Target, a DUF596 domain-containing protein from Pseudomonas: MNTINDDLYNLILESAYGFDTGSLWLSILNEFPDESLDNRKEIFLDVMSRLLKEGKARLALQVYLEGSTDDQINQFRDAWPQWDDIDEDTFWVRKDGVACTPGGLVWVYENGAEVWT

Starting binder, a 125-residue nanobody: QVQLVETGGGLVQTGGSLRLSCKASGRTDSIFAMGWFRQAPGKERDFVAKIYWRFRTSTYADSVKGRFTISRDNASNMVYLLMNNLKPEDTAVYYCAAALGFRGYSKEPESYDYWGQGTQVTVSS

Co-folded model of the target and the binder:
Amino acid sequence: MNTINDDLYNLILESAYGFDTGSLWLSILNEFPDESLDNRKEIFLDVMSRLLKEGKARLALQVYLEGSTDDQINQFRDAWPQWDDIDEDTFWVRKDGVACTPGGLVWVYENGAEVWT
Amino acid sequence: QVQLVETGGGLVQTGGSLRLSCKASGRTDSIFAMGWFRQAPGKERDFVAKIYWRFRTSTYADSVKGRFTISRDNASNMVYLLMNNLKPEDTAVYYCAAALGFRGYSKEPESYDYWGQGTQVTVSS
């Protein structure tokens, strides 16, 4: 059961809209304090899939990621670190502060602007 | 520019409790994470606890987990560190610190942009 309803989706985005993938993760940790890390991971992937499908965001690492929404989400799923290798609040950020995700969020605004995080 | 002012330090007996406060003022809308570091004599500043300002998620150093609680006041730019079951090894100068942007994911002191002047906590045996 990985699909969240509109109210929870909007609640997560109240704090995370316009920010990076780590901020999205922090919002989910805060809103789902009783969920396992694996379930929070699936919530994260569901929210991100929805953002991509709705055209509110894109993913990029130096250039935009290619492939379908599902292909891009699977890149995150396939590369997800073992929980023992990271602190839960730092997401995929190494101890030196460098993010290691397959892509970062690029927010798409109604005026056509795309803002890289 | 952000200004941070700590209060609440002092002398306390082993097993006692103390609450530190940090007031942030100035251009605080950019704060990503705010927290506490401590420095014992002859040692480097060590991470104690932080709260992610917008997201209110908290995290702690292993040595204080279960004993210390960081919180924020929703109505102000105040951050608190409640320290319970204090031990002599908790003796240090405690610094409030704030990080702007994603640098605040790190627990390293050099990733924090603004610092208070510190408040002494002394735990007697």
């Amino acid at each position: 059961m990985n699909t969240i309803n509109d109210d929870l989706y909007n609640l997560i985005l109240e704090s995370a809209y316009g920010f990076d993938t780590g901020s999205l993760w922090l919002s989910i940790l805060n809103e789902f304090p009783d969920e396992s890390l694996d379930n929070r991971k699936e919530i994260f992937l569901d929210v991100m899939s929805r953002l991509l499908k709705e055209g509110k965001a894109r993913l990029a690492l130096q250039v935009y990621l290619e492939g379908s929404t599902d292909d891009q989400i699977n890149q995150f799923r396939d590369a997800w670190p073992q929980w023992d290798d990271i602190d839960e609040d730092t997401f995929w950020v190494r101890k030196d502060g460098v993010a290691c995700t397959p892509g970062g969020l690029v927010w798409v605004y109604e005026n056509g602007a795309e803002v890289w995080t | 520019q952000v200004q941070l002012v700590e209060t609440g330090g002092g002398l306390v007996q082993t097993g006692g409790s103390l609450r530190l406060s940090c007031k942030a003022s100035g251009r605080t809308d950019s704060i990503f994470a705010m927290g506490w570091f401590r420095q014992a004599p002859g040692k480097e500043r060590d991470f104690v606890a932080k709260i992610y300002w917008r997201f209110r998620t908290s995290t702690y150093a292993d040595s204080v987990k279960g004993r210390f609680t960081i919180s924020r006041d929703n109505a102000s730019n105040m951050v608190y560190l409640l320290m319970n079951n204090l031990k002599p090894e908790d003796t240090a100068v405690y610094y409030c610190a704030a990080a702007l942007g994603f640098r605040g994911y790190s627990k390293e002191p050099e990733s924090y942009d603004y610092w208070g002047q510190g408040t002494q906590v002394t735990v007697s045996s």

The site combined a helical surface, including target S15, G22, S23, L26 and N30, with loops, one carrying the acidic run D87, E88 and D89. The nanobody, numbered sequentially here, met it through CDR2 and CDR3. All structures and binding effects described here were computed, not measured.

The first design was F55R/K107M. In CDR2, F55 had rested against target S15, S23 and L26, its backbone hydrogen-bonded to N30, while K107 in CDR3 had formed salt bridges with target D87 and D89. The sequence containing F55R/K107M was predicted to bind more loosely. It could not be placed reliably on the target. Losing either the aromatic ring or the charge facing the acidic loop could have been responsible.

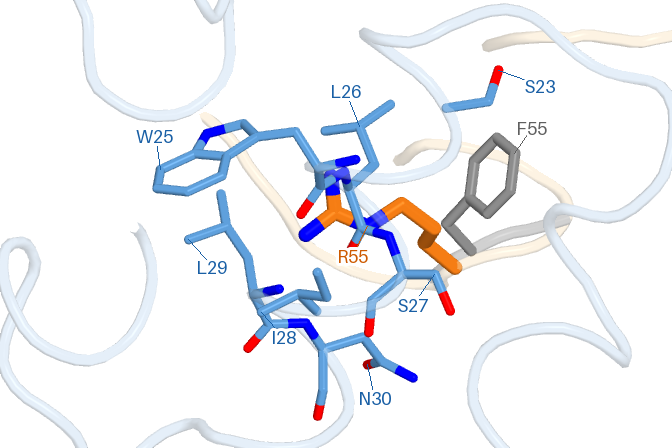
F55R overlaid on the earlier pose near target S23, L26 and N30, with the old side chain gray, the new one orange and target residues blue. Each close-up shows one of several predicted models, with close polar atoms joined by dashes; the text follows the consensus of the predictions, so the two can differ.

Y105N changed a CDR3 tyrosine that had hydrogen-bonded to the backbone of target G22 and S23 and touched L26, T90 and V93. Under Y105N, predicted affinity went down. No dependable pose emerged; asparagine may have been too short to reach across this part of the site.

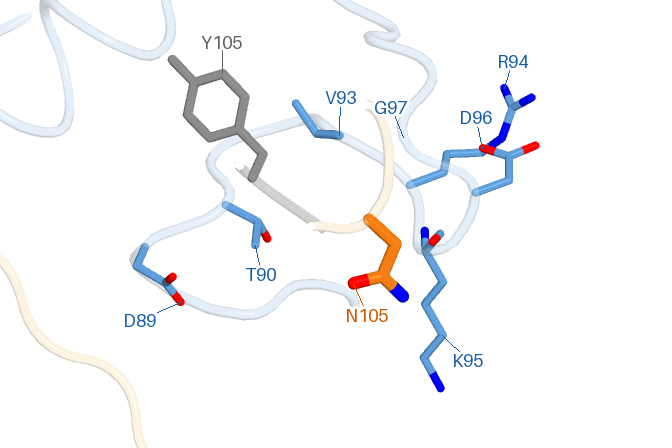
Y105N overlaid on the earlier pose near target D89, T90 and V93.

T59Y replaced a CDR2 threonine that had touched only target D89. Predicted affinity improved over the starting sequence, and this design became the current lead. The tyrosine lay along target D87, E88 and D89 and hydrogen-bonded to D87. Its ring probably covered more of the loop while offering a hydroxyl suited to acidic neighbors.

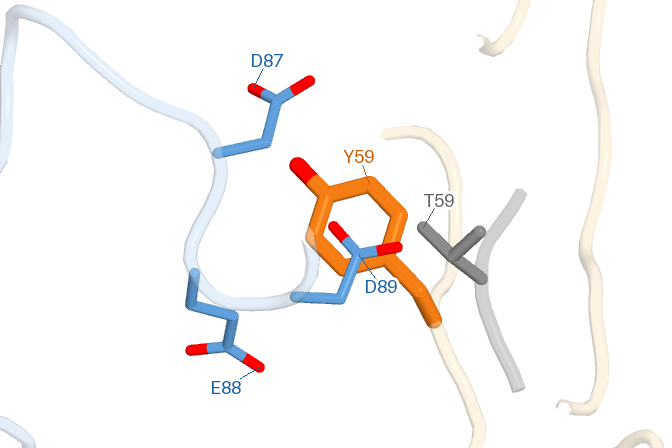
T59Y beside target D87, E88 and D89.

Next came T57L/Y105Q. T57 in CDR2 had touched target L26 and L29 and hydrogen-bonded to the L26 backbone; Y105 now contacted G22 and L26, bonding to the G22 backbone. For this variant, modelled affinity rose, and both mutations were carried forward. L57 gave up the hydrogen bond but added contact with target N30, while Q105 bonded to the D89 backbone and touched T90 and V93. Binder F32 reached target L26 and binder R54 bonded to S23, although K107 lost its salt bridge to D89. Leucine plausibly suited the helix's two leucines, and glutamine reaches farther than asparagine, but neither mutation was tested alone.

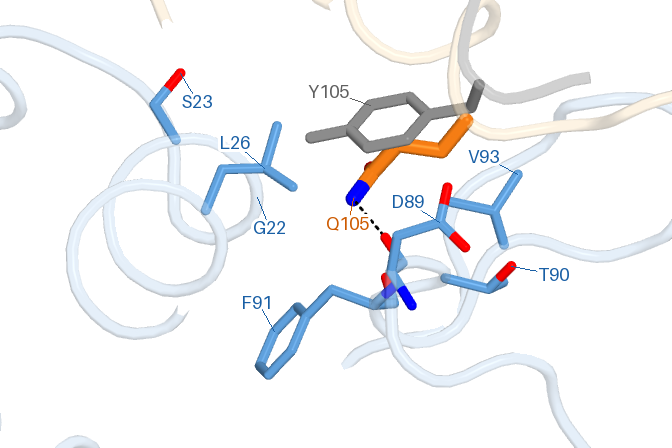
Y105Q among target G22, L26, D89, T90 and V93.

F32L/Y52P altered two aromatic residues that both touched target L26. F32 sat in CDR1, and Y52, in CDR2, also lay against target D89 and hydrogen-bonded to it. Relative to the current lead, the pair made the predicted interaction far weaker. The binding pose became uncertain. Proline could have distorted CDR2 as well as removing the tyrosine's contacts, though F32L may have contributed.

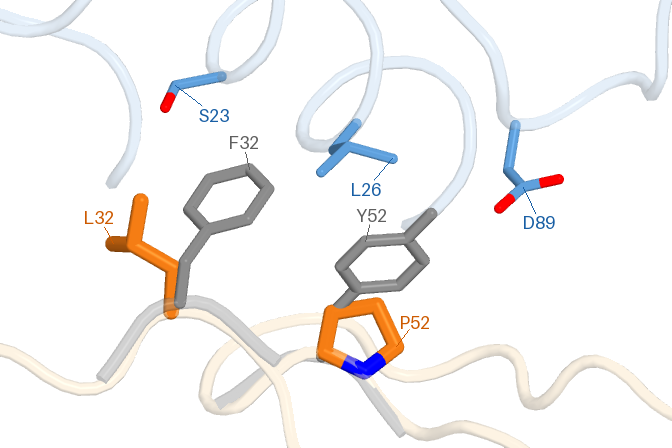
F32L/Y52P overlaid on the earlier pose near target S23, L26 and D89.

Y52F/F55K removed the hydroxyl from Y52, the partner of target D89, and exchanged the F55 ring, then lying against target S15, S23, L26, S27 and N30, for a lysine. Honestly, this mutant looked like a large step backward in the predictions. With no trustworthy pose, the cost of the missing hydroxyl could not be separated from that of putting a charge against the helix.

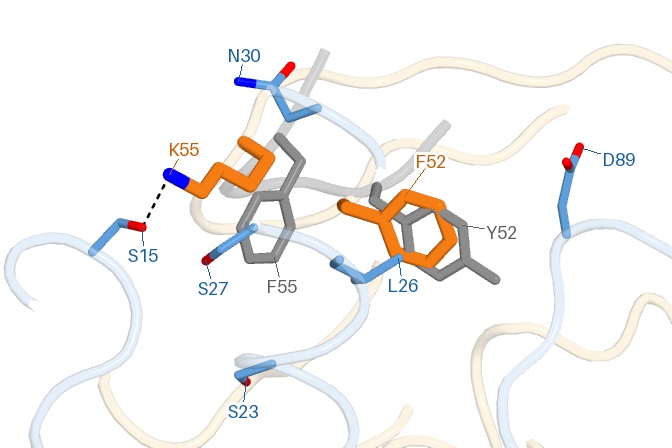
Y52F/F55K near target S15, L26, N30 and D89.

Y59E changed the tyrosine that, in the current lead, hydrogen-bonded to target E88 and lay against E88 and D89. The sequence containing Y59E was expected to bind far more loosely. Its placement was unreliable, but the chemistry suggested a cause: a negative charge beside the acidic loop would likely be repelled.

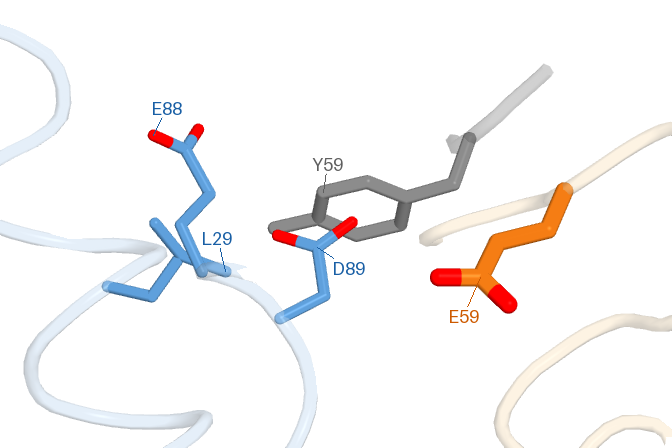
Y59E near target L29, E88 and D89.

F32Q made a CDR1 position polar, where phenylalanine had touched only target L26. Under F32Q, computed affinity went up, giving a new current lead. Glutamine kept the L26 contact. Binder Q105 gained contact with target G22 and L26, and K107 settled against D87, while F55 lost touch with S23. The benefit may have come from these neighboring adjustments, since the contacts of residue 32 itself did not explain it.

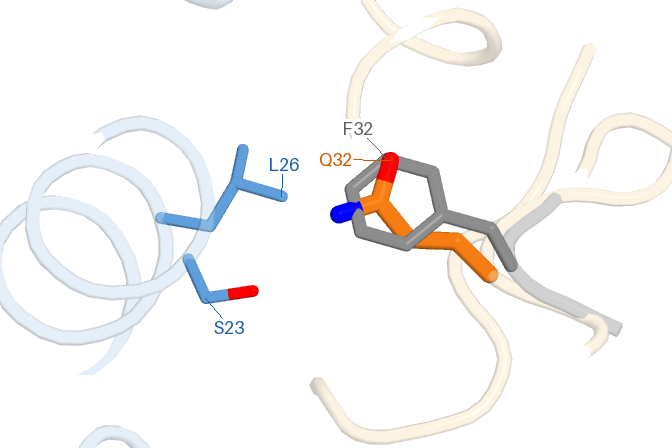
F32Q beside target S23 and L26.

F102Y added a hydroxyl to a CDR3 ring that rested on target D20, V93 and A99. Predicted affinity stayed about level with the current lead, which was kept. Tyrosine touched the same residues without forming a hydrogen bond, so the hydroxyl apparently had little to offer. Elsewhere, binder Q105 moved against target D89 and K107 lay less closely against D87.

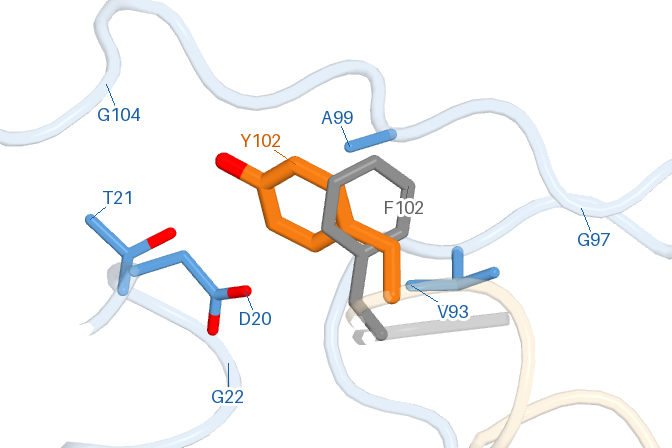
F102Y among target D20, G22, V93 and A99.

F55P/Y59Q replaced two CDR2 rings, F55 against target S15, L26, S27 and N30, and Y59 against E88 and D89. For this variant, predicted affinity fell steeply. No pose could be assigned with confidence. Both mutations removed broad contact surfaces, and proline may also have strained the loop.

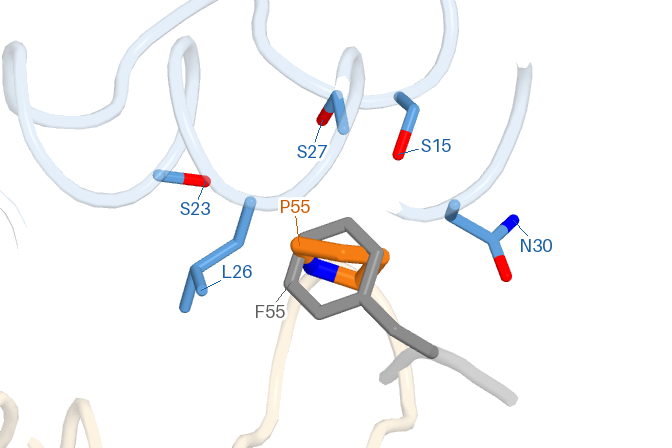
F55P near target S15, L26, S27 and N30.

R54F/F55Y changed adjacent CDR2 residues. R54 had hydrogen-bonded to target S23 and the S15 backbone while touching F19, and F55 had covered the helix around L26. Relative to the current lead, the modelled interaction became much weaker. The pose was again doubtful. Phenylalanine could not supply arginine's side-chain hydrogen bonds, although the added hydroxyl at 55 might also have been costly.

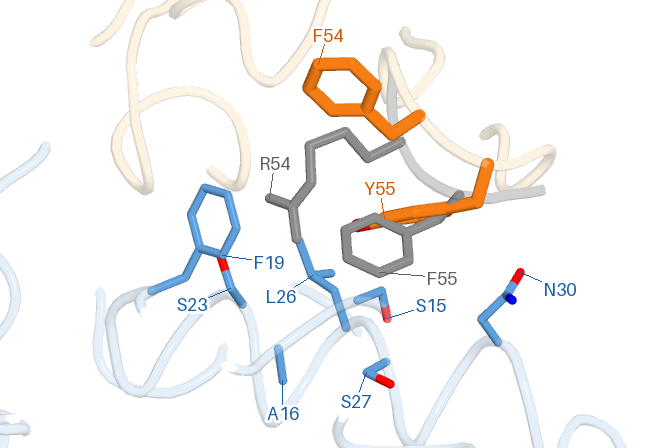
R54F/F55Y overlaid on the earlier pose near target S15, F19, S23 and L26.

F55L kept position 55 hydrophobic but removed the ring that touched target S15, L26, S27 and N30. This mutant looked like a step backward in predicted affinity. Leucine retained L26 and N30 but missed both serines, suggesting that hydrophobicity alone did not replace the ring's size and shape.

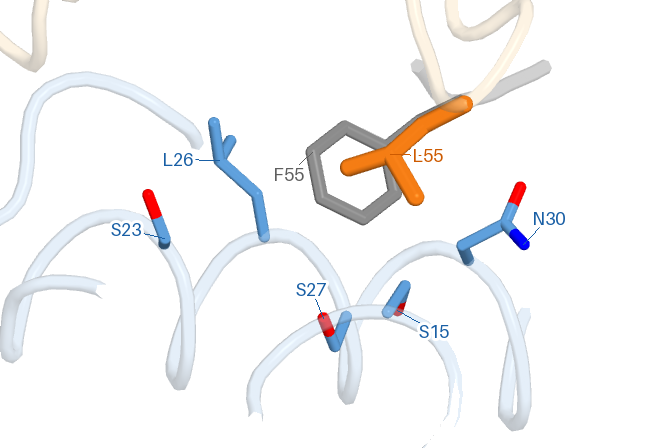
F55L beside target S15, L26, S27 and N30.

Q105H/K107G altered CDR3. Q105 had bonded to the backbone of target G22 and D89 and touched L26, T90 and V93, and K107 had formed a salt bridge with D87. The sequence containing both mutations was predicted to bind more loosely. The pose shifted: H105 hydrogen-bonded to target D87 and the backbone of R94 and K95, while G107 made no lasting contact. Binder F102 traded target V93 and A99 for L26, which Q32 no longer reached. The new bonds apparently did not repay the lost salt bridge and original fit.

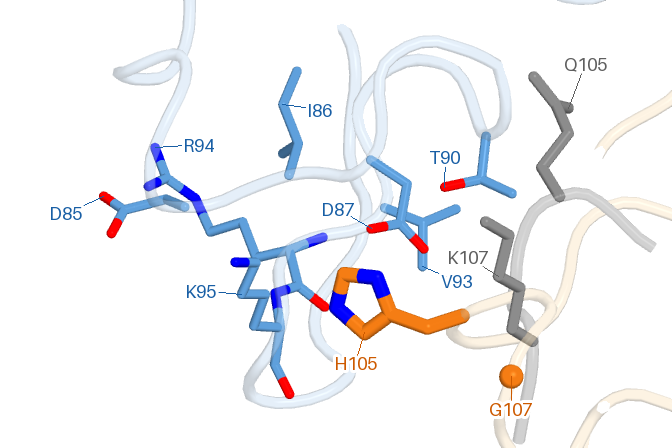
Q105H/K107G, with the earlier binder overlaid on the new pose, near target D87, T90, R94 and K95.

F55Y/Y59F added a hydroxyl to F55, on the target helix around L26, and removed one from Y59, which hydrogen-bonded to target E88. Under these mutations, predicted affinity went down sharply. Both rings kept their neighbors. Y55 gained a bond to the target S23 backbone and binder Q32 also bonded to S23, while F59 lost the E88 bond and Q105 lost contact with T90. The missing hydroxyl at 59 or a poorly accommodated one at 55 could have mattered, but the contacts hardly explained so large a drop.

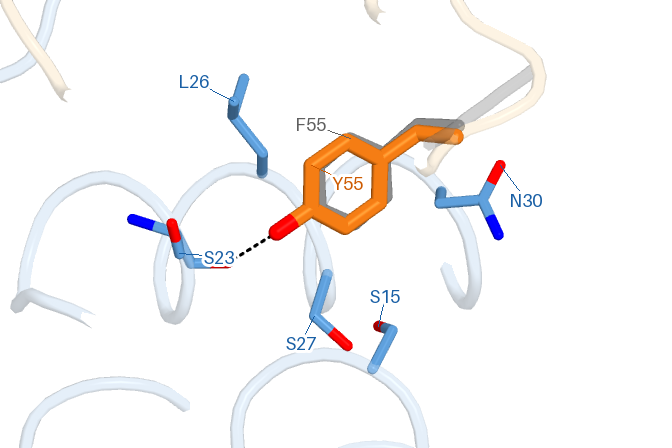
F55Y beside target S15, S23, L26 and N30.

F55K, alone this time, replaced the ring lying against target S15, L26, S27 and N30. Predicted affinity was greatly diminished versus the current lead. No reliable pose was found. A flexible, charged side chain probably fitted this uncharged patch poorly, and this mutation could by itself have accounted for the earlier Y52F/F55K result.

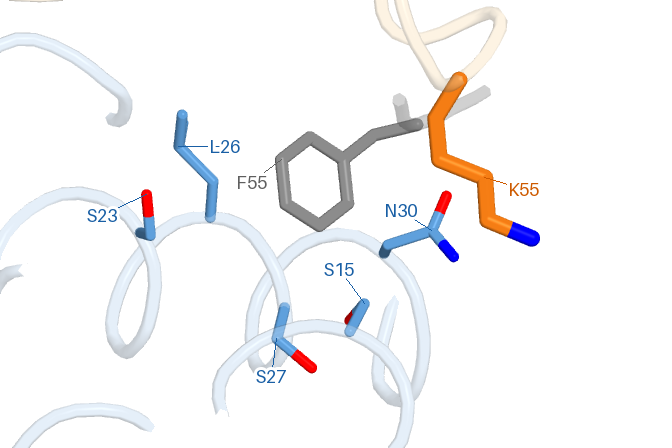
F55K overlaid on the earlier pose near target S15, L26, S27 and N30.

A99G/K107R changed binder A99, a CDR3 residue without stable target contact, and K107, which lay against target D87 in a salt bridge. For this variant, predicted affinity rose, and both mutations were kept. R107 formed salt bridges with both D87 and D89, while G99 still made no steady contact. Binder Q32 gained a hydrogen bond to target S23, and the Q105 backbone gained one to T90. Arginine's broad charged group plausibly spanned the aspartates better, though glycine may have helped the loop adjust.

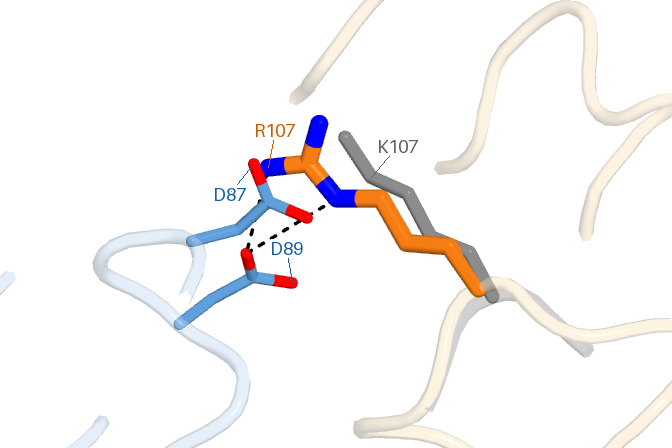
K107R beside target D87 and D89.

That design was the best overall, carrying F32Q/T57L/T59Y/A99G/Y105Q/K107R, with a confidently modelled interface and predicted binding far stronger than at the start.

Final sequence: QVQLVETGGGLVQTGGSLRLSCKASGRTDSIQAMGWFRQAPGKERDFVAKIYWRFRLSYYADSVKGRFTISRDNASNMVYLLMNNLKPEDTAVYYCAAGLGFRGQSREPESYDYWGQGTQVTVSS

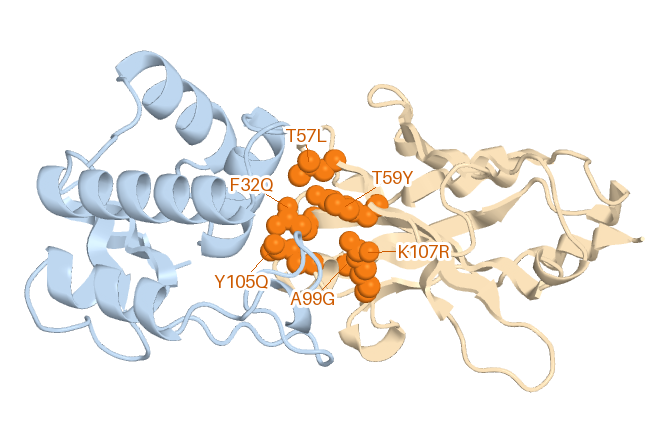
The final complex, with the target pale blue, the binder pale orange and side chains that differ from the start as orange spheres.

Against the target's helix, the predictions favored hydrophobic cover around L26 with polar residues alongside. Binder position 55 preferred phenylalanine: leucine and lysine each lowered predicted affinity, as did every pair containing another replacement. The best design added leucine at 57 and glutamine at 32, and retained R54 for its hydrogen bonds and Y52 to link target L26 with D89, although 52, 54 and 57 were never changed alone.

Against the acidic loop, the predictions favored hydrogen-bond donors and positive charge: tyrosine at binder 59 and arginine at 107, the latter introduced with glycine at 99, joined in the final model by a salt bridge from binder K50 to target D89. Glutamine at 105 reached both helix and loop, and either phenylalanine or tyrosine served at 102. The changes to avoid were a negative charge at 59, a positive charge at 55 and asparagine at 105, and, on the less certain evidence of paired mutations, proline at 52 or 55 and loss of the charge at 107.